Tuning a nanobody against a Pseudomonas transcriptional regulator

The target is a helix-turn-helix transcriptional regulator from Pseudomonas: MARLEQIAPAPHPRAPATGGLCPRRERMVKQLILANLGDSLEVAELARACALSRSHFSRAFKCSTGLSPQEWIRQQRIQRAKELIIHSALSLTQISQECGFCDQAHFCHIFSRSEGVNPMTWRNHQLRVIAA

The starting binder is a 123-residue nanobody: EVQVVESGGGLVQPGGSLRLSCAASGFPSSIFPVGIAWYRQAPGNQHERVAIILNNGKTHYPDSVKGRFTISRDNAKNTGYLQMNSLKSEDTAVYYCARGLVDVDTGVWNTYWGQGTQVTVSS

Here is the predicted structure of the unmutated complex.
Amino acid sequence: MARLEQIAPAPHPRAPATGGLCPRRERMVKQLILANLGDSLEVAELARACALSRSHFSRAFKCSTGLSPQEWIRQQRIQRAKELIIHSALSLTQISQECGFCDQAHFCHIFSRSEGVNPMTWRNHQLRVIAA
Amino acid sequence: EVQVVESGGGLVQPGGSLRLSCAASGFPSSIFPVGIAWYRQAPGNQHERVAIILNNGKTHYPDSVKGRFTISRDNAKNTGYLQMNSLKSEDTAVYYCARGLVDVDTGVWNTYWGQGTQVTVSS
């Protein structure tokens, strides 16, 4: 019986069952996520775009990026929120909606965990830096 | 490597129109554009945001220009546009384009700025 796990120490160009996404799939799915941050992003749909089951996609994505698909999406949504805070006059409610958060309270919670301060405080600091 | 160049500024009479362009070049294949914004600054004033277009196509404007300015983009040409109609003397300023980009491979978000283009509205 041949077992791929028994050969794990040998250097092999193709990782056995624990490998990440190939570079083309990884870039493609990341682009898909970035293009749709403000919309519902279903992990099952992302997996389908990669021709993988949901569970296989989630493991491969985490192997490639160090983050689950949901964690990576959340991180990108926070970066988009920061861009909107800096470059637009949108309210925090509008920014929450544009970044795909279910409501402003959830947005503020996730943003504060990521940035260490709430979005309004962060906005005020950025406006002072720009004005200086 | 990434370069942002504004063009299309000039002198125009009140009520006139101008179309500004914001051409970007030098994108490695790993770059994903996430937005284009226009700012303006008149002498003695702070920077004012005048338009933003997001990668999903949604646009936002402050009340000072809403209904008169229209932002658009052509992704194939990596170019953003600001159509400015019904220009007033208070629109006189240097106009700046800001390009929001993310490097898909590294996950790093950056903003690149042009050098600005002068718009002068006077009779």
């Amino acid at each position: 019986m041949a077992r791929l796990e028994q050969i794990a120490p040998a250097p092999h160009p193709r990782a056995p069952a624990t490998g990440g996404l190939c570079p083309r799939r990884e870039r493609m799915v990341k682009q898909l996520i970035l293009a749709n941050l403000g919309d519902s992003l279903e992990v099952a749909e992302l997996a389908r775009a990669c021709a993988l089951s949901r569970s296989h996609f989630s493991r491969a994505f985490k192997c490639s990026t160090g983050l689950s698909p949901q964690e990576w999406i959340r991180q990108q949504r926070i970066q988009r929120a920061k861009e909107l805070i800096i470059h637009s006059a949108l309210s925090l409610t509008q920014i929450s909606q544009e970044c795909g958060f279910c409501d402003q309270a959830h947005f503020c919670h996730i943003f504060s965990r990521s940035e260490g301060v709430n979005p309004m405080t962060w906005r005020n600091h950025q406006l002072r830096v720009i004005a200086a | 490597e990434v370069q942002v160049v504004e063009s299309g500024g000039g002198l125009v009479q009140p009520g006139g129109s101008l179309r500004l362009s914001c051409a970007a070049s030098g994108f490695p294949s790993s770059i994903f554009p996430v937005g284009i914004a226009w700012y303006r600054q008149a002498p003695g004033n702070q920077h004012e945001r005048v338009a933003i277009i997001l990668n999903n196509g949604k646009t936002h404007y402050p009340d000072s220009v809403k209904g008169r300015f229209t932002i658009s983009r052509d992704n194939a040409k990596n170019t953003g546009y600001l159509q400015m109609n019904s220009l007033k003397s208070e629109d006189t300023a240097v106009y700046y384009c800001a390009r929001g980009l993310v490097d898909v491979d590294t996950g790093v978000w950056n903003t690149y700025w042009g050098q600005g283009t002068q718009v002068t509205v006077s009779s």

The site spans the target's helical stretches around R27 to A35 and Q76 to H87, along with nearby loop residues and E98. The nanobody meets it with its three binding loops, CDR1 to CDR3, and part of its framework. Residues are numbered sequentially along each chain, without an antibody scheme.

All structures and binding outcomes here are computed, not measured. Each mutant is built on the best design so far, the baseline, and compared with it.

1. The mutant with H to M at position 60 and W to M at position 109 is modelled as a far weaker binder. In the baseline, H60 in CDR2 rests on target L90, while W109 in CDR3 lies against target L37, Q79, R80 and E83 and hydrogen-bonds to Q76. The mutant cannot be placed reliably. Losing tryptophan's broad ring is a plausible cause, though either swap could contribute, and both are dropped.

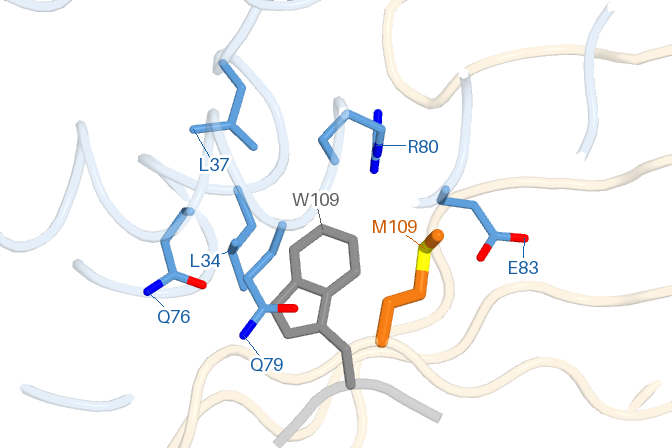
W to M at position 109, with the old side chain gray, the new one orange and target residues including L37, Q76 and R80 blue. Dashes in these pictures mark polar contacts in a single prediction; the discussion ignores those that don't recur across predictions.

2. With S to G at position 30 and F to M at position 32, both in CDR1, binding is expected to increase. S30 only grazes target R27, and glycine makes no lasting contact. M32 keeps phenylalanine's packing against target L34 and A35 but not Q31. Elsewhere, binder V104 gains target L34, and binder S29 loses its hydrogen bond to R27. A more flexible loop may settle better here. Both swaps enter the baseline.

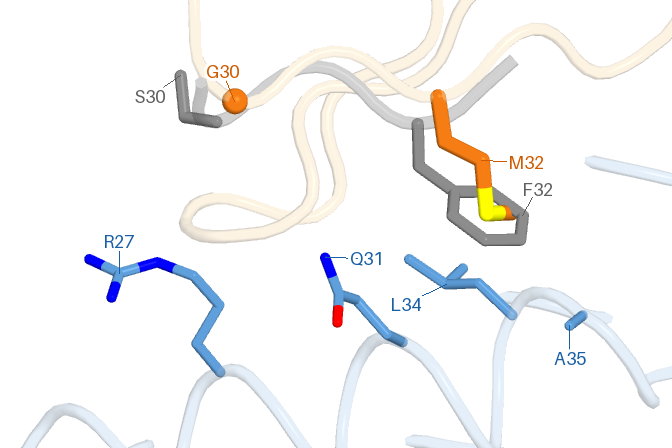
F to M at position 32 and S to G at position 30, with target R27, Q31, L34 and A35.

3. N to E at position 56 and V to K at position 102 leave the predicted hold on the target far looser. In the baseline, N56 in CDR2 brushes target R80 and E98, and V102 in CDR3 sits against target L34. No dependable complex emerges. Glutamate near an acid, or lysine against a greasy leucine, could be responsible. Neither swap stays.

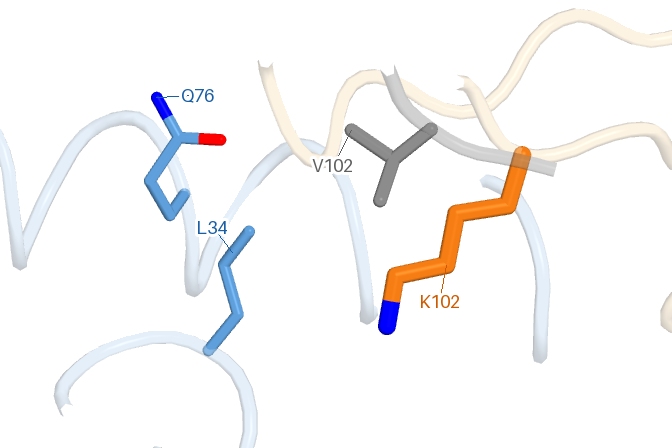
V to K at position 102, with target L34 and Q76.

4. Carrying Y in place of V at position 104, the binder forms a far weaker predicted interaction. This CDR3 valine nestles against target K30, Q31 and L34, and the mutant's position on the target is uncertain. Tyrosine is probably too bulky for a spot so close to the helix, so valine remains.

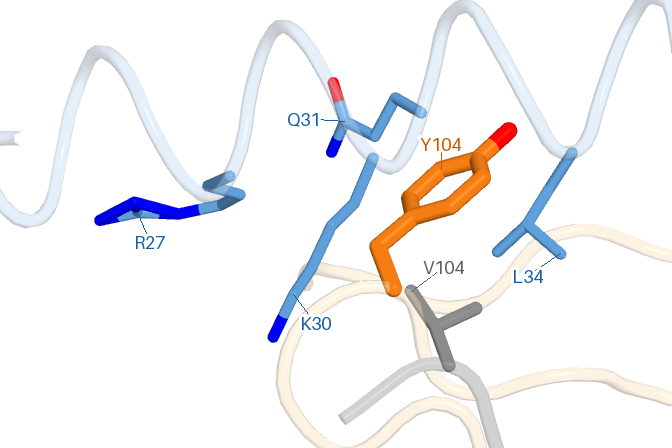
V to Y at position 104, with target R27, K30, Q31 and L34.

5. I to Q at position 52 and T to H at position 111 send computed binding sharply down. I52 in CDR2 packs against target H87 and S88, and T111 in CDR3 hydrogen-bonds to target E83 and H87. Their replacements hardly reach the target, and the binder shifts. Framework Y39 loses its hydrogen bonds to target I86 and H87, and framework R49 comes off H87. The pair seems to disrupt a close fit around that histidine and is discarded.

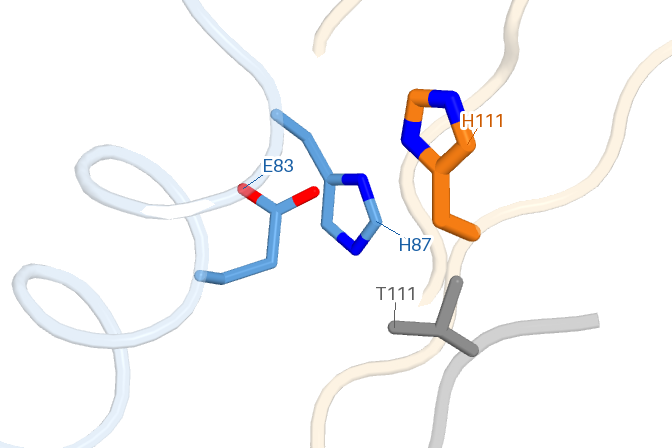
T to H at position 111, with target E83 and H87.

6. Swapping W to S at position 109 is predicted to make a far weaker binder. Serine only skims target Q79 and E83, giving up tryptophan's wide packing and its hydrogen bond to Q76. A new contact between binder V34 and target R80 does not compensate. Together with mutant 1, this suggests that the site needs the large ring, and W109 is retained.

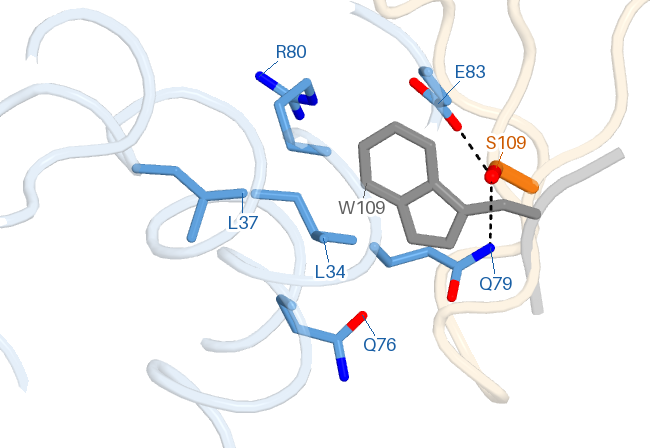
W to S at position 109, with target L37, Q76, Q79, R80 and E83.

7. The mutant with G to S at position 30 and N to L at position 110 is modelled as much the same binder. S30 again grazes target R27. L110 in CDR3 reaches target L4 and Q6, where asparagine has no stable contact, but binder L54 loses target L84. These changes may cancel or simply matter little, and the baseline stands.

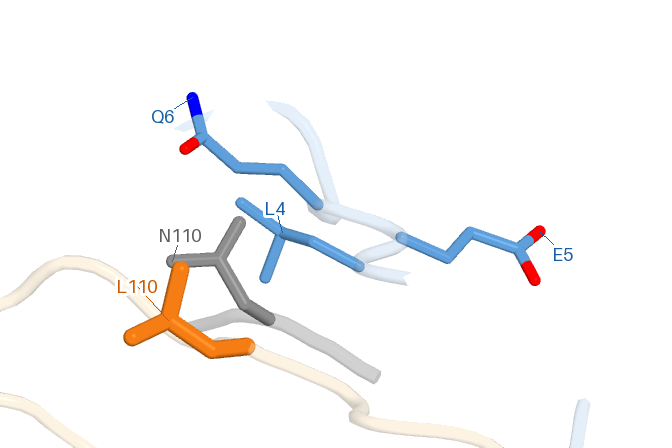
N to L at position 110, with target L4, E5 and Q6.

8. With L to V at position 101 and D to S at position 105, both in CDR3, binding is expected to rise. Neither residue at 101 touches the target consistently. S105 keeps the backbone hydrogen bond to target K30 but gives up aspartate's salt bridge to R27. The contacts do not explain the gain. Both swaps are carried forward.

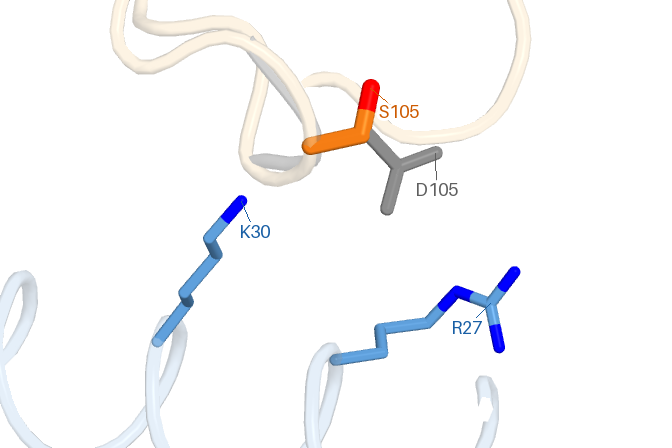
D to S at position 105, with target R27 and K30.

9. V to I at position 34 and G to R at position 100 leave the predicted hold about as it was. In CDR1, I34 just reaches target E83, where valine has no regular partner. In CDR3, R100 turns glycine's faint contact with E83 into a salt bridge and packing against E83 and H87. Contacts also appear at target A2 and Q6, but binder R49 and L54 lose packing against target I86 and L84, perhaps offsetting the gains. Neither swap is kept.

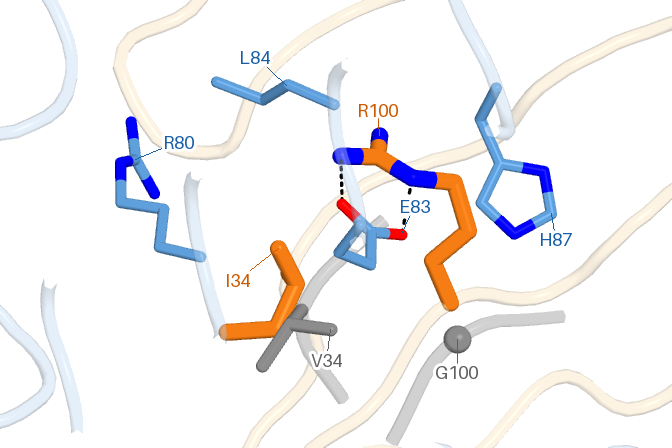
G to R at position 100 and V to I at position 34, with target R80, E83, L84 and H87.

10. Carrying K to L at position 58 and G to E at position 107, the binder forms a far weaker modelled interaction. In the baseline, K58 in CDR2 makes a salt bridge with target E98, and the backbone of G107 in CDR3 hydrogen-bonds to target Q76. The mutant has no trustworthy placement. Leucine cannot pair with a charge, and glutamate may crowd the loop, but their effects cannot be separated. Both are dropped.

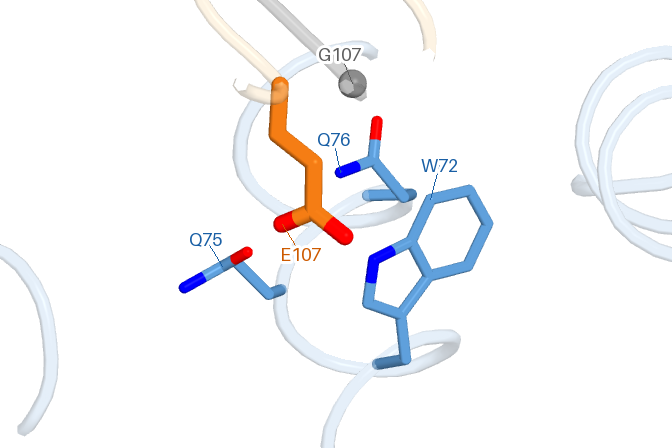
G to E at position 107, laid onto the baseline's pose, with target W72, Q75 and Q76.

11. G to I at position 100 moves computed binding up. Where glycine scarcely meets target E83, isoleucine packs against E83 and H87, although binder R49 loses its packing against target I86. A compact hydrophobic side chain probably fills a gap. Arginine reaches the same residues without a net gain in mutant 9, albeit alongside another swap. I100 joins the baseline.

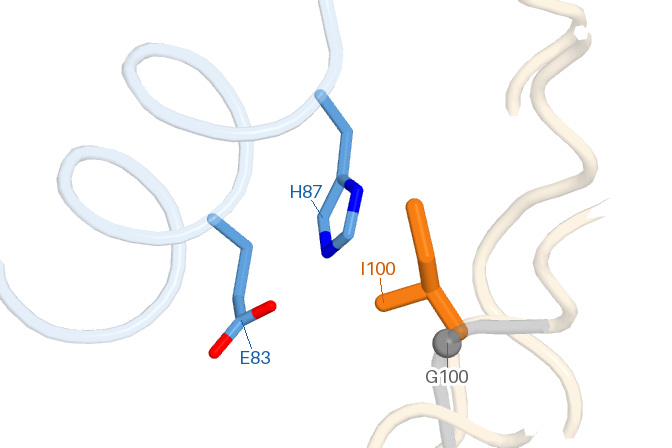
G to I at position 100, with target E83 and H87.

12. Swapping V to Q at position 34 and S to D at position 105 is predicted to give an about equally good binder. V34 only brushes target R80, whereas Q34 hydrogen-bonds to it and to the backbone of target L34. D105 restores the salt bridge to target R27. Binder N55 gains a hydrogen bond to R80, while binder R49 loses one to target S88. The new polar contacts may only repay the cost of shedding water. The baseline is unchanged.

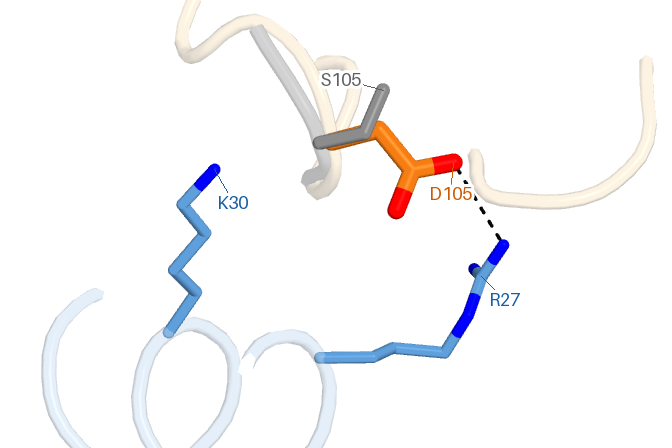
S to D at position 105, with target R27 and K30.

13. The mutant with M to L at position 32 is modelled as essentially no different. Both side chains lie against target L34 and A35, suggesting that this patch accepts either medium-sized hydrophobic residue. Methionine stays.

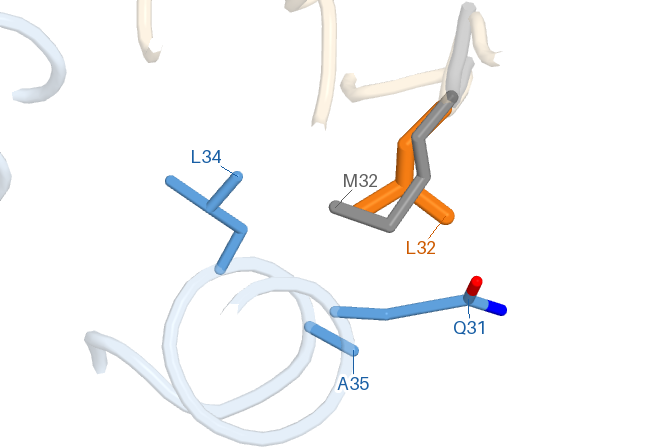
M to L at position 32, with target Q31, L34 and A35.

14. With H to Y at position 60 and S to D at position 105, binding is expected to stay roughly level. Tyrosine keeps histidine's contact with target L90, adds packing against Q94 and E98, and hydrogen-bonds to E98. D105 again pairs with target R27. The added contacts bring no clear benefit, and neither swap is adopted.

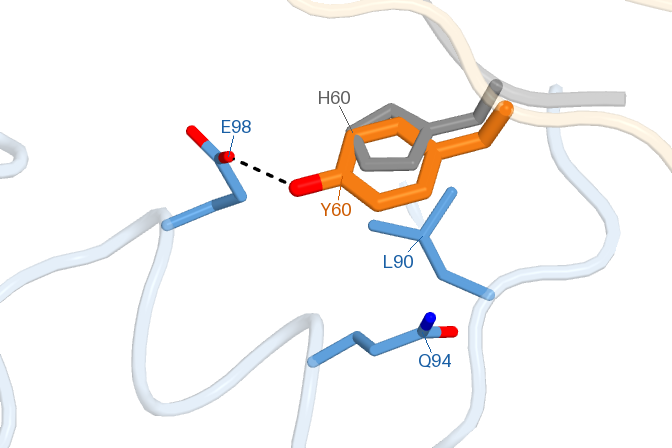
H to Y at position 60, with target L90, Q94 and E98.

15. G to S at position 30 and H to Y at position 60 leave the predicted hold much as before. Y60 makes the same wider contacts, and S30 lightly touches target R27. Binder S29 and N55 gain hydrogen bonds to target R27 and R80, while binder R49 loses its bond to target S88. Competition from water may again limit the return, and the baseline holds.

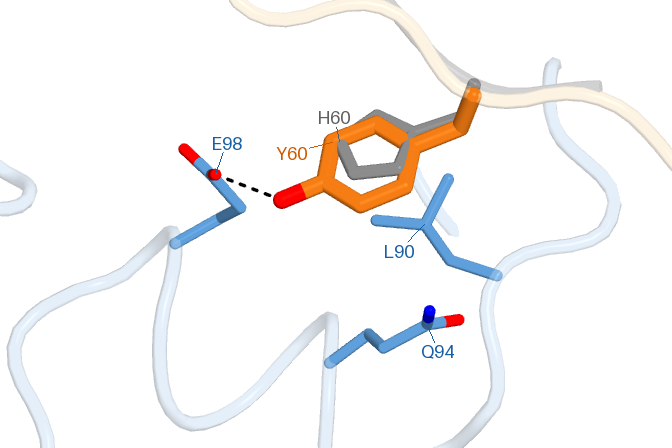
H to Y at position 60, beside target L90, Q94 and E98.

The best design is mutant 11, which carries G30, M32, I100, V101 and S105 and is predicted to bind far better than the start: EVQVVESGGGLVQPGGSLRLSCAASGFPSGIMPVGIAWYRQAPGNQHERVAIILNNGKTHYPDSVKGRFTISRDNAKNTGYLQMNSLKSEDTAVYYCARIVVDVSTGVWNTYWGQGTQVTVSS

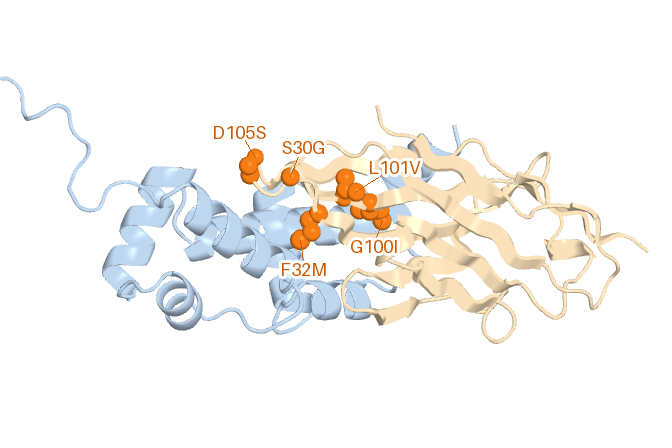
The final complex, with the target pale blue, the binder pale orange and side chains that differ from the start as orange spheres.

The predictions favor a binder that closely surrounds target H87, using Y39, R49, I52, T111 and W113, with a hydrophobic isoleucine at position 100. They also favor tryptophan at 109 against the target's Q76 to E83 stretch. Around target L34, they prefer small hydrophobic valines at binder positions 102 and 104, and methionine or leucine at 32. Binder N56 and K58 supply polar partners for target E98, and G107 offers its backbone to target Q76, though these, like I52, V102 and T111, are tested only in paired swaps.

The predictions argue against shrinking W109 or putting a bulky ring at 104 and, less certainly, against new charges at 56, 102 or 107. Extra hydrogen bonds or salt bridges from positions 34, 60 and 105 bring no clear computed gain, so a snug fit appears to count for more than added polar contacts.